Researcher: What surface of the target does the binder cover?

Modeller: Two helical stretches and a loop between them, where aromatic and aliphatic side chains mix with charged ones. The target is a core-binding (CB) domain-containing protein from Paenibacillus. All the structures and effects here are computed predictions of the interface, not measurements.

Researcher: The target sequence is: MMFEKFLNHLQQLGKADKTIQNYVASWNAFEKWMRVADPLVTDACYATQKDISDYKRYMLKSGCLNGSPAKPSTMQFRFVQLNAIFRFFC

The starting nanobody is: QVQLVESGGGLVQAGGSLRLSCAASGSLFEFIGIGWYRQAPGKQRELVAAINKRGSAGYADSVKGRFTLSRDNAKNTVYLQMNSLKPEDTAVYYCNVGGETEYWGQGTQVTVSS

Structure prediction before any mutation:
Amino acid sequence: MMFEKFLNHLQQLGKADKTIQNYVASWNAFEKWMRVADPLVTDACYATQKDISDYKRYMLKSGCLNGSPAKPSTMQFRFVQLNAIFRFFC
Amino acid sequence: QVQLVESGGGLVQAGGSLRLSCAASGSLFEFIGIGWYRQAPGKQRELVAAINKRGSAGYADSVKGRFTLSRDNAKNTVYLQMNSLKPEDTAVYYCNVGGETEYWGQGTQVTVSS
């Protein structure tokens, strides 16, 4: 799995456990949304830039199917982390 | 915040066609994919077809070539066109948001007679 390779990369760089846990949380939230957006997706690592843009719009409107919009600070934190993850994939 | 209602089921002879509808309410339709599932008596619910938010669809092998899934974002509706129906297609058909496994609607009965 591409995300496991990213986590191994962070461990090899000596990143703190909290930092690794934050990346896991950001990835899990995105992965959950990708399954909502595309029931046939096999791995969220195949997400396109349009998927990521739609995820941002989704979080501004609801945060989830039954929740409130995400706070601006939460959004910025998650997108910085998603960008780093996808940069590694490429 | 999205609610889905299935309709369009009925009784049809083998070889016939039906079109099922999955109508959504709420403002999140543009962000969700929809799966169609079916459950025959005494069997587990199975995925039949699914369509992502962009309109790309996939199908179970048992229905490939006979069923076509489409979405109309202006009407917040997904359509399942079922052609060349067989008695083994008899089931209650459900639509649901992608990834949802706990909450299901009433479904719509499809009965295919020989």

Numbering runs sequentially along each chain, without an antibody scheme. Is predicted binding gained or reduced with N to Y at position 52 of the binder?

Modeller: Reduced. Neither the starting design nor this CDR2 variant can be placed reliably on the target, so contacts cannot explain the drop. The starting design remains the template, our best so far.

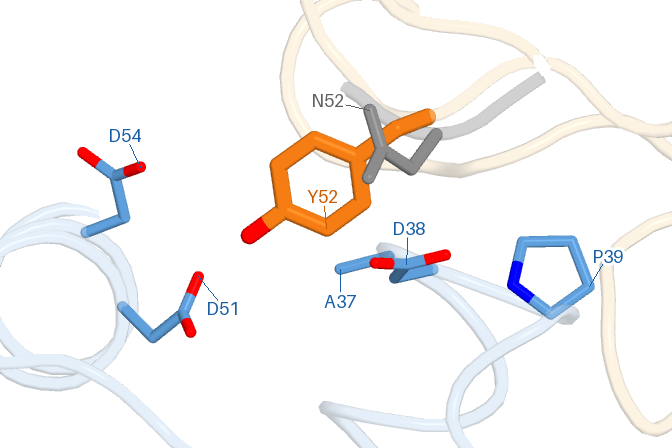
N to Y at position 52 near target A37, D38 and P39, with the old side chain gray, the new one orange and target residues blue. These views use one predicted model apiece and draw its polar contacts as dashes; a bond that most other predictions lack is treated as absent in the text.

Researcher: What is the expected effect of G to K at position 99?

Modeller: It is expected to enhance binding, and the binder now takes a defined position. In CDR3, K99 forms a backbone-to-backbone hydrogen bond with target R35, lies against R35, P39 and V41, and hydrogen-bonds to the V41 backbone. Lysine's long stem and polar tip probably suit this loop. This variant becomes the template.

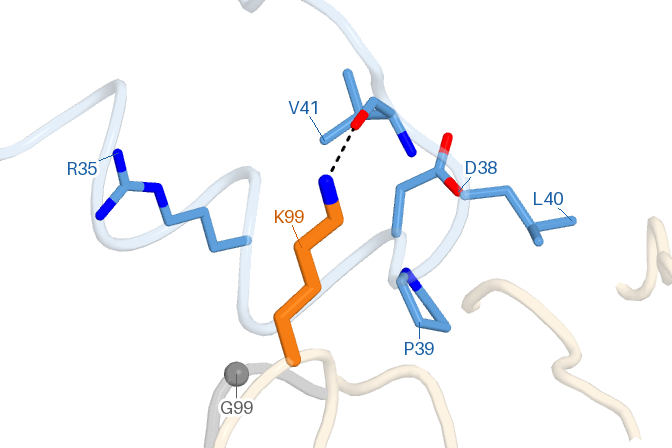
G to K at position 99, with target R35, P39 and V41.

Researcher: What does F to V at position 31 do to affinity?

Modeller: It lowers predicted affinity sharply. F31, in CDR1, rests against target R57, Y58 and K61, and with valine no dependable arrangement emerges. A short, branched side chain probably cannot span the tyrosine ring and the two long stems.

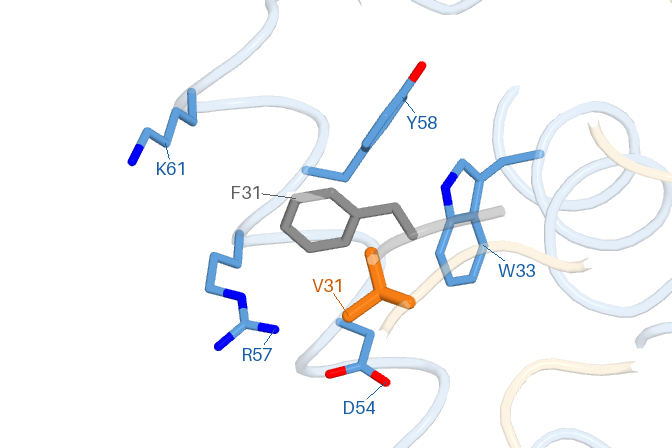
F to V at position 31, with target R57, Y58 and K61.

Researcher: Say we put G to M at position 98 into the binder. Gain, loss or no real change?

Modeller: A predicted loss. G98, in CDR3, only grazes target R35, V36 and P39, and methionine leaves the docking uncertain. There may be little room for a side chain.

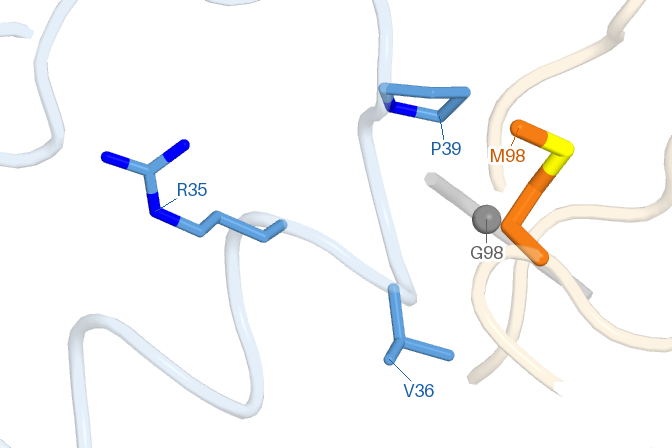
G to M at position 98, with target R35, V36 and P39.

Researcher: Is binding better after F to G at position 31, or not?

Modeller: It is predicted to be far worse. Glycine removes the ring that meets target R57, Y58 and K61, and the binder loses its defined placement. Added backbone flexibility could also contribute.

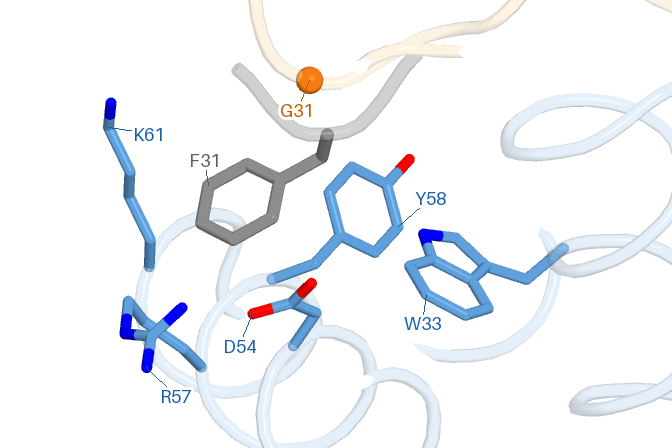
F to G at position 31, with target R57, Y58 and K61.

Researcher: Is binding gained or reduced with S to R at position 56 together with A to T at position 57?

Modeller: Gained, in the prediction. Both CDR2 positions just brush target L40, before and after. Elsewhere, binder K53 gains contact with target D51, while binder R54 loses its salt bridge to D51. Binder R54 and K99 also approach like charges, target R57 and R35 respectively. These mixed shifts do not explain the gain, and neither edit can take the credit alone. Both enter the template.

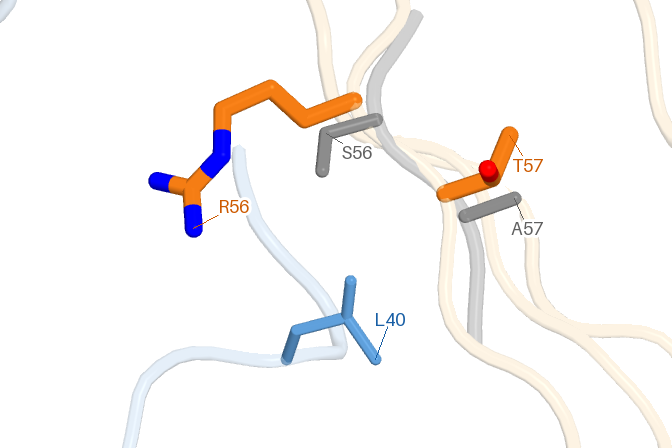
S to R at position 56 and A to T at position 57, with target L40.

Researcher: What should we expect from G to L at position 33 combined with R to N at position 56?

Modeller: Greatly diminished binding is expected, with no trustworthy placement. In the template, binder G33 makes backbone hydrogen bonds with target V36 and A37, while R56 skims L40. Leucine could obstruct that close backbone approach, but this variant cannot separate the two edits.

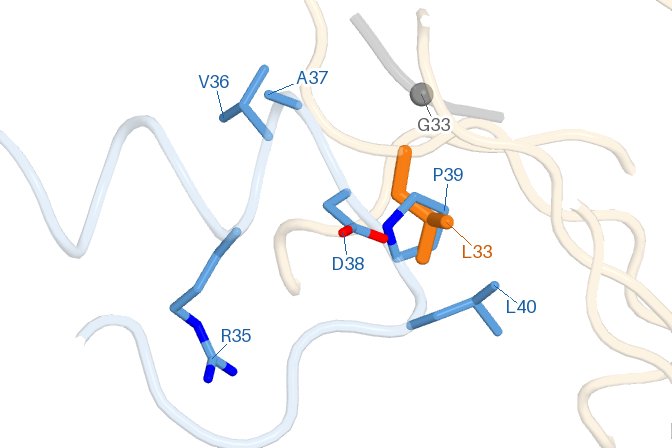
G to L at position 33, with the variant laid onto the earlier design's pose beside target V36 and A37.

Researcher: What does L to F at position 28 do to affinity?

Modeller: It lowers the modelled affinity. L28, in CDR1, nestles among target Y58, K61, S62 and L65, whereas phenylalanine keeps only S62. Binder S27 also loses its backbone hydrogen bond to target K61, and binder K53 its packing against D51. The rigid ring seems to fit this helix surface less well.

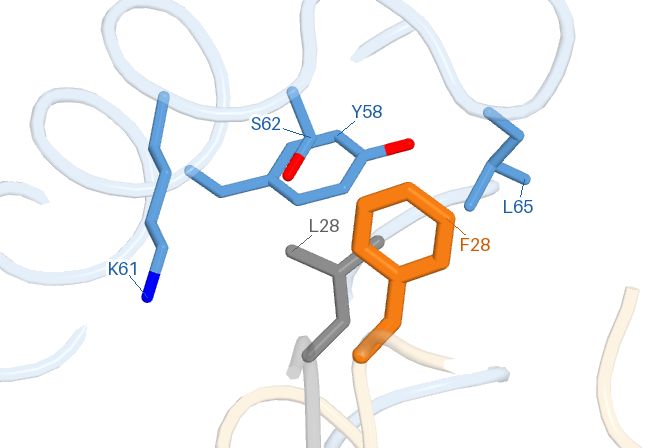
L to F at position 28, with target Y58, K61, S62 and L65.

Researcher: Suppose we introduce E to L at position 100. Gain, loss or no real change?

Modeller: No real change is predicted. E100, in CDR3, has no consistent partner. Leucine reaches target V36, but binder K99 stops packing against R35, easing their like-charge proximity, and binder K53 no longer packs against D51. These effects may cancel, and the template keeps E100.

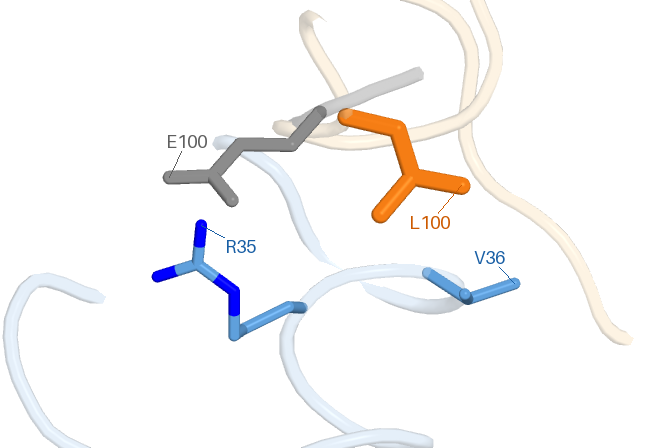
E to L at position 100, with target R35 and V36.

Researcher: Is binding better after G to K at position 35?

Modeller: No, it is computed to be worse. Lysine turns a glancing contact with target P39 into a fuller one, but binder G33 loses its backbone bond to A37, and binder K53 its packing against D51. Although binder R54 moves away from target R57's like charge, the added CDR1 bulk probably disturbs the backbone pairing.

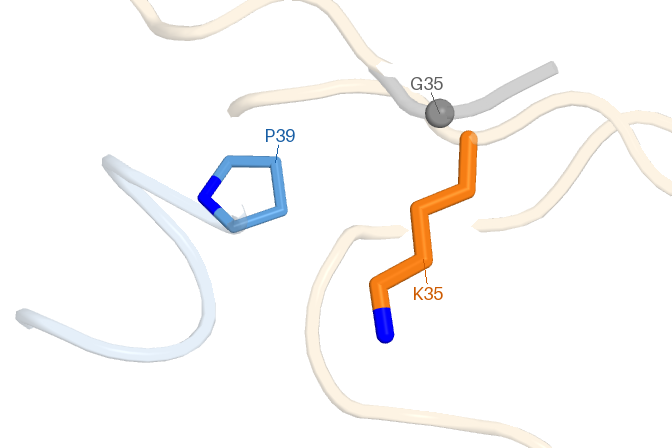
G to K at position 35, with target P39.

Researcher: Is binding gained or reduced with F to M at position 31?

Modeller: Greatly reduced, by prediction, and the binder's position becomes uncertain. Even a large hydrophobic side chain fails to replace phenylalanine against target R57, Y58 and K61. Together with valine and glycine, this suggests that the flat aromatic shape matters.

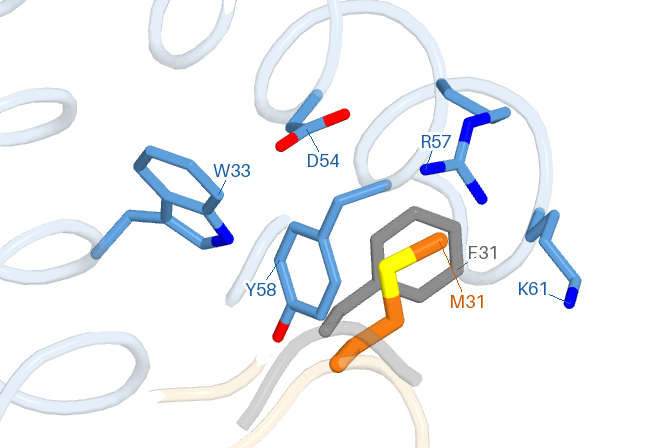
F to M at position 31, with target R57, Y58 and K61.

Researcher: In brief, what is the expected effect of G to W at position 98?

Modeller: It is expected to diminish binding severely. Glycine's light contact with target R35, V36 and P39 gives way to an unresolved docking. Tryptophan fares worse than methionine, consistent with a cramped site.

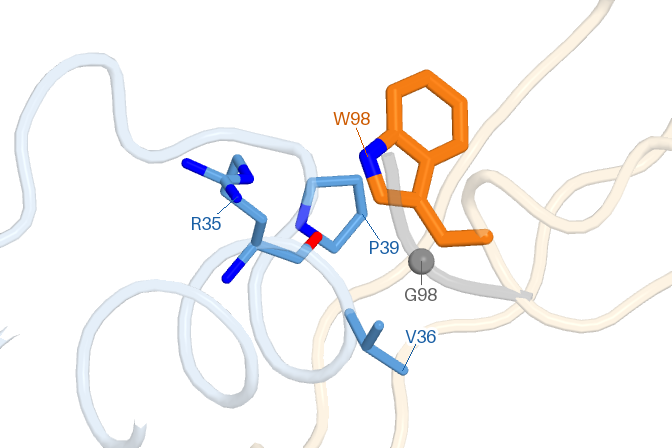
G to W at position 98, with target R35, V36 and P39.

Researcher: What does I to F at position 51 do to affinity?

Modeller: Predicted affinity falls steeply, and no reliable complex emerges. I51, in CDR2, hardly meets target P39, so its contacts do not explain this. The position usually faces the nanobody's core, where a ring might distort the loop.

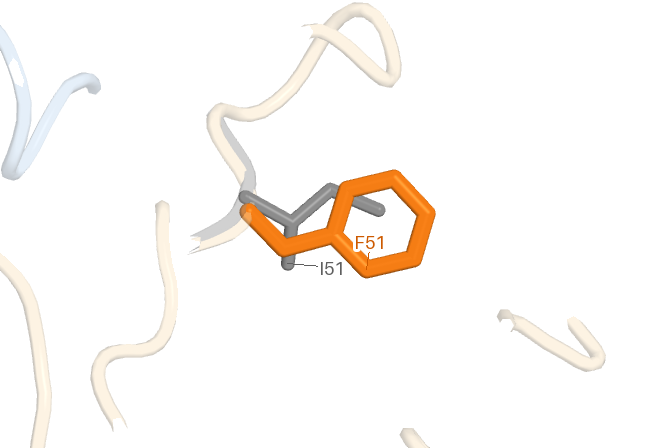
I to F at position 51, with no target residue close enough to be drawn.

Researcher: Say we make G to A at position 33. Gain, loss or no real change?

Modeller: A large predicted loss. One added methyl group leaves the binder without a settled position. As with the leucine variant, the backbone pairing with target V36 and A37 appears to need glycine's small size or conformational freedom.

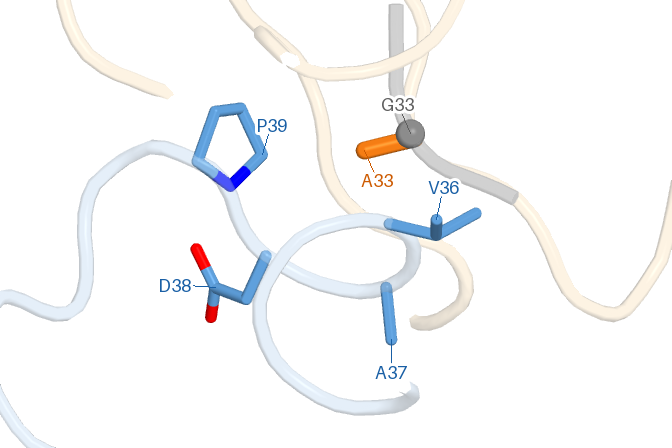
G to A at position 33, with target V36 and A37.

Researcher: Is binding better after K to Y at position 53, or not?

Modeller: Better, the prediction says. Tyrosine keeps this CDR2 position's packing against target W33, A37 and D54 and its backbone bond with A37. Lysine's salt bridges to D51 and D54 become hydrogen bonds. Binder R54 switches its salt bridge from D54 to D51 and leaves target R57's like charge, while binder F31 gains a backbone hydrogen bond to W33. A ring with a hydroxyl probably suits this partly hydrophobic, partly acidic patch. Y53 joins the template.

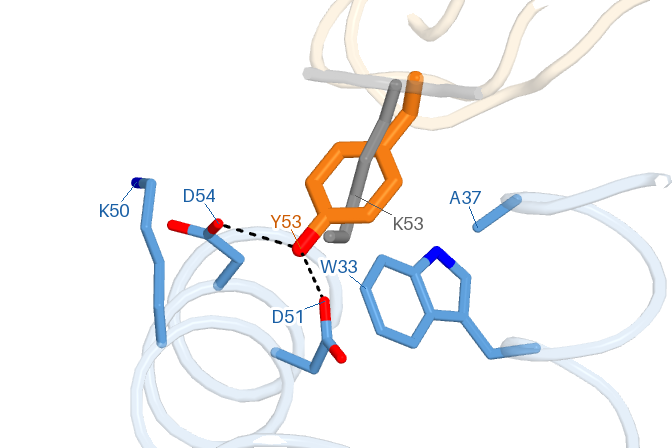
K to Y at position 53, with target W33, A37, D51 and D54.

Researcher: Is binding gained or reduced with G to W at position 58?

Modeller: Neither; predicted binding is about unchanged. Tryptophan leans on target L40, which glycine only brushes, and binder K99 gains packing against V41. However, binder N52 loses its hydrogen bond to D38, perhaps offsetting this. G58 stays.

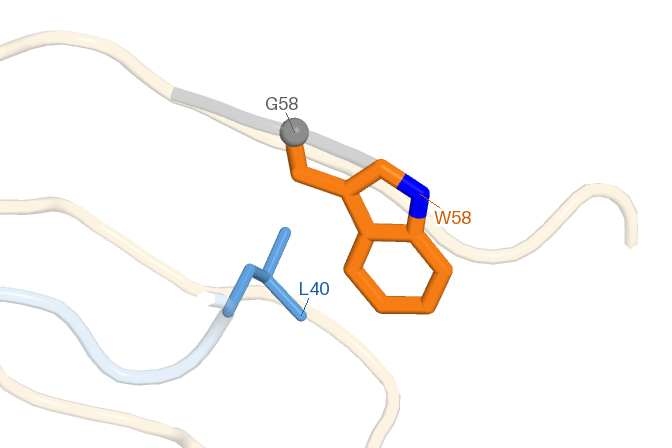
G to W at position 58, with target L40.

Researcher: What effect do you expect from S to D at position 27?

Modeller: Essentially none is expected. Either residue makes the backbone hydrogen bond from CDR1 to target K61. Aspartate adds contact with L65, and binder K99 gains a hydrogen bond to the P39 backbone, without evident benefit. S27 stays.

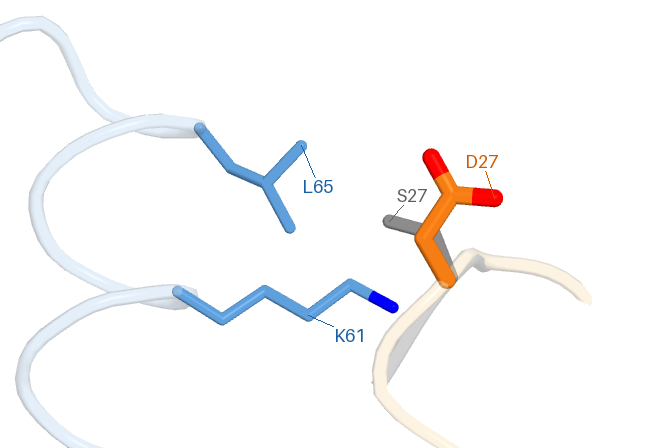
S to D at position 27, with target K61 and L65.

Researcher: What does R to D at position 56 do to affinity?

Modeller: Nothing meaningful; predicted affinity holds steady. Arginine now rests against target L40, which aspartate scarcely reaches, while binder R54 gains a salt bridge to D38. Tolerating a charge reversal suggests that positive charge is dispensable here. The template keeps R56.

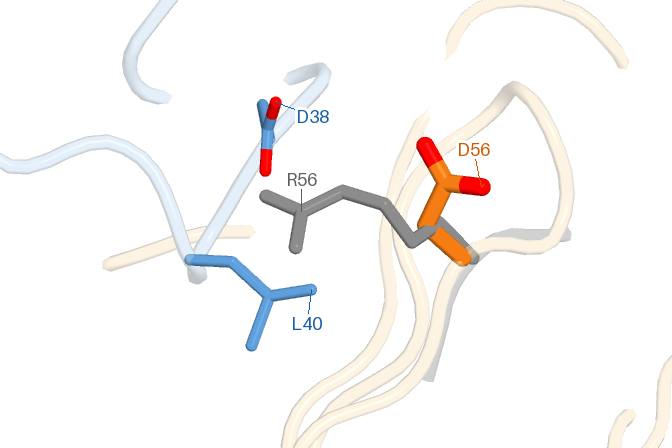
R to D at position 56, with target D38 and L40.

Researcher: Which design is best overall?

Modeller: The one carrying Y53, R56, T57 and K99. It is predicted to bind far better than the start, with moderate confidence in the interface.

Its sequence is: QVQLVESGGGLVQAGGSLRLSCAASGSLFEFIGIGWYRQAPGKQRELVAAINYRGRTGYADSVKGRFTLSRDNAKNTVYLQMNSLKPEDTAVYYCNVGKETEYWGQGTQVTVSS

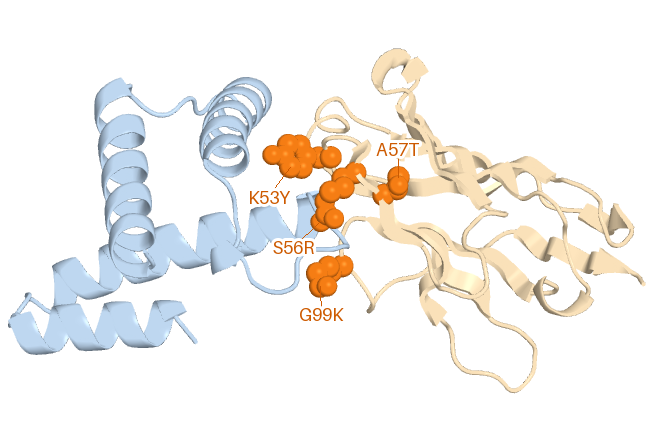
The whole final complex, with the target pale blue, the binder pale orange and side chains that differ from the start as orange spheres.

Researcher: What does this target want from a binder?

Modeller: Along the target helix from R57 to L65, the predictions favor an aromatic F31 and an aliphatic L28, with E30 forming salt bridges to R57 and K61. Between target W33 and the acidic D51 and D54, they favor tyrosine at binder position 53, with R54 pairing with D51. Along target R35 to V41, they favor backbone pairing through G33 and K99, with N52 hydrogen-bonding to D38.

Binder positions 27, 56, 58 and 100 tolerate the single edits tried, though extra contacts there bring no predicted gain. The predictions argue against replacing the ring at 31, introducing phenylalanine at 28 or 51, and adding bulk to the glycines at 33, 35 and 98.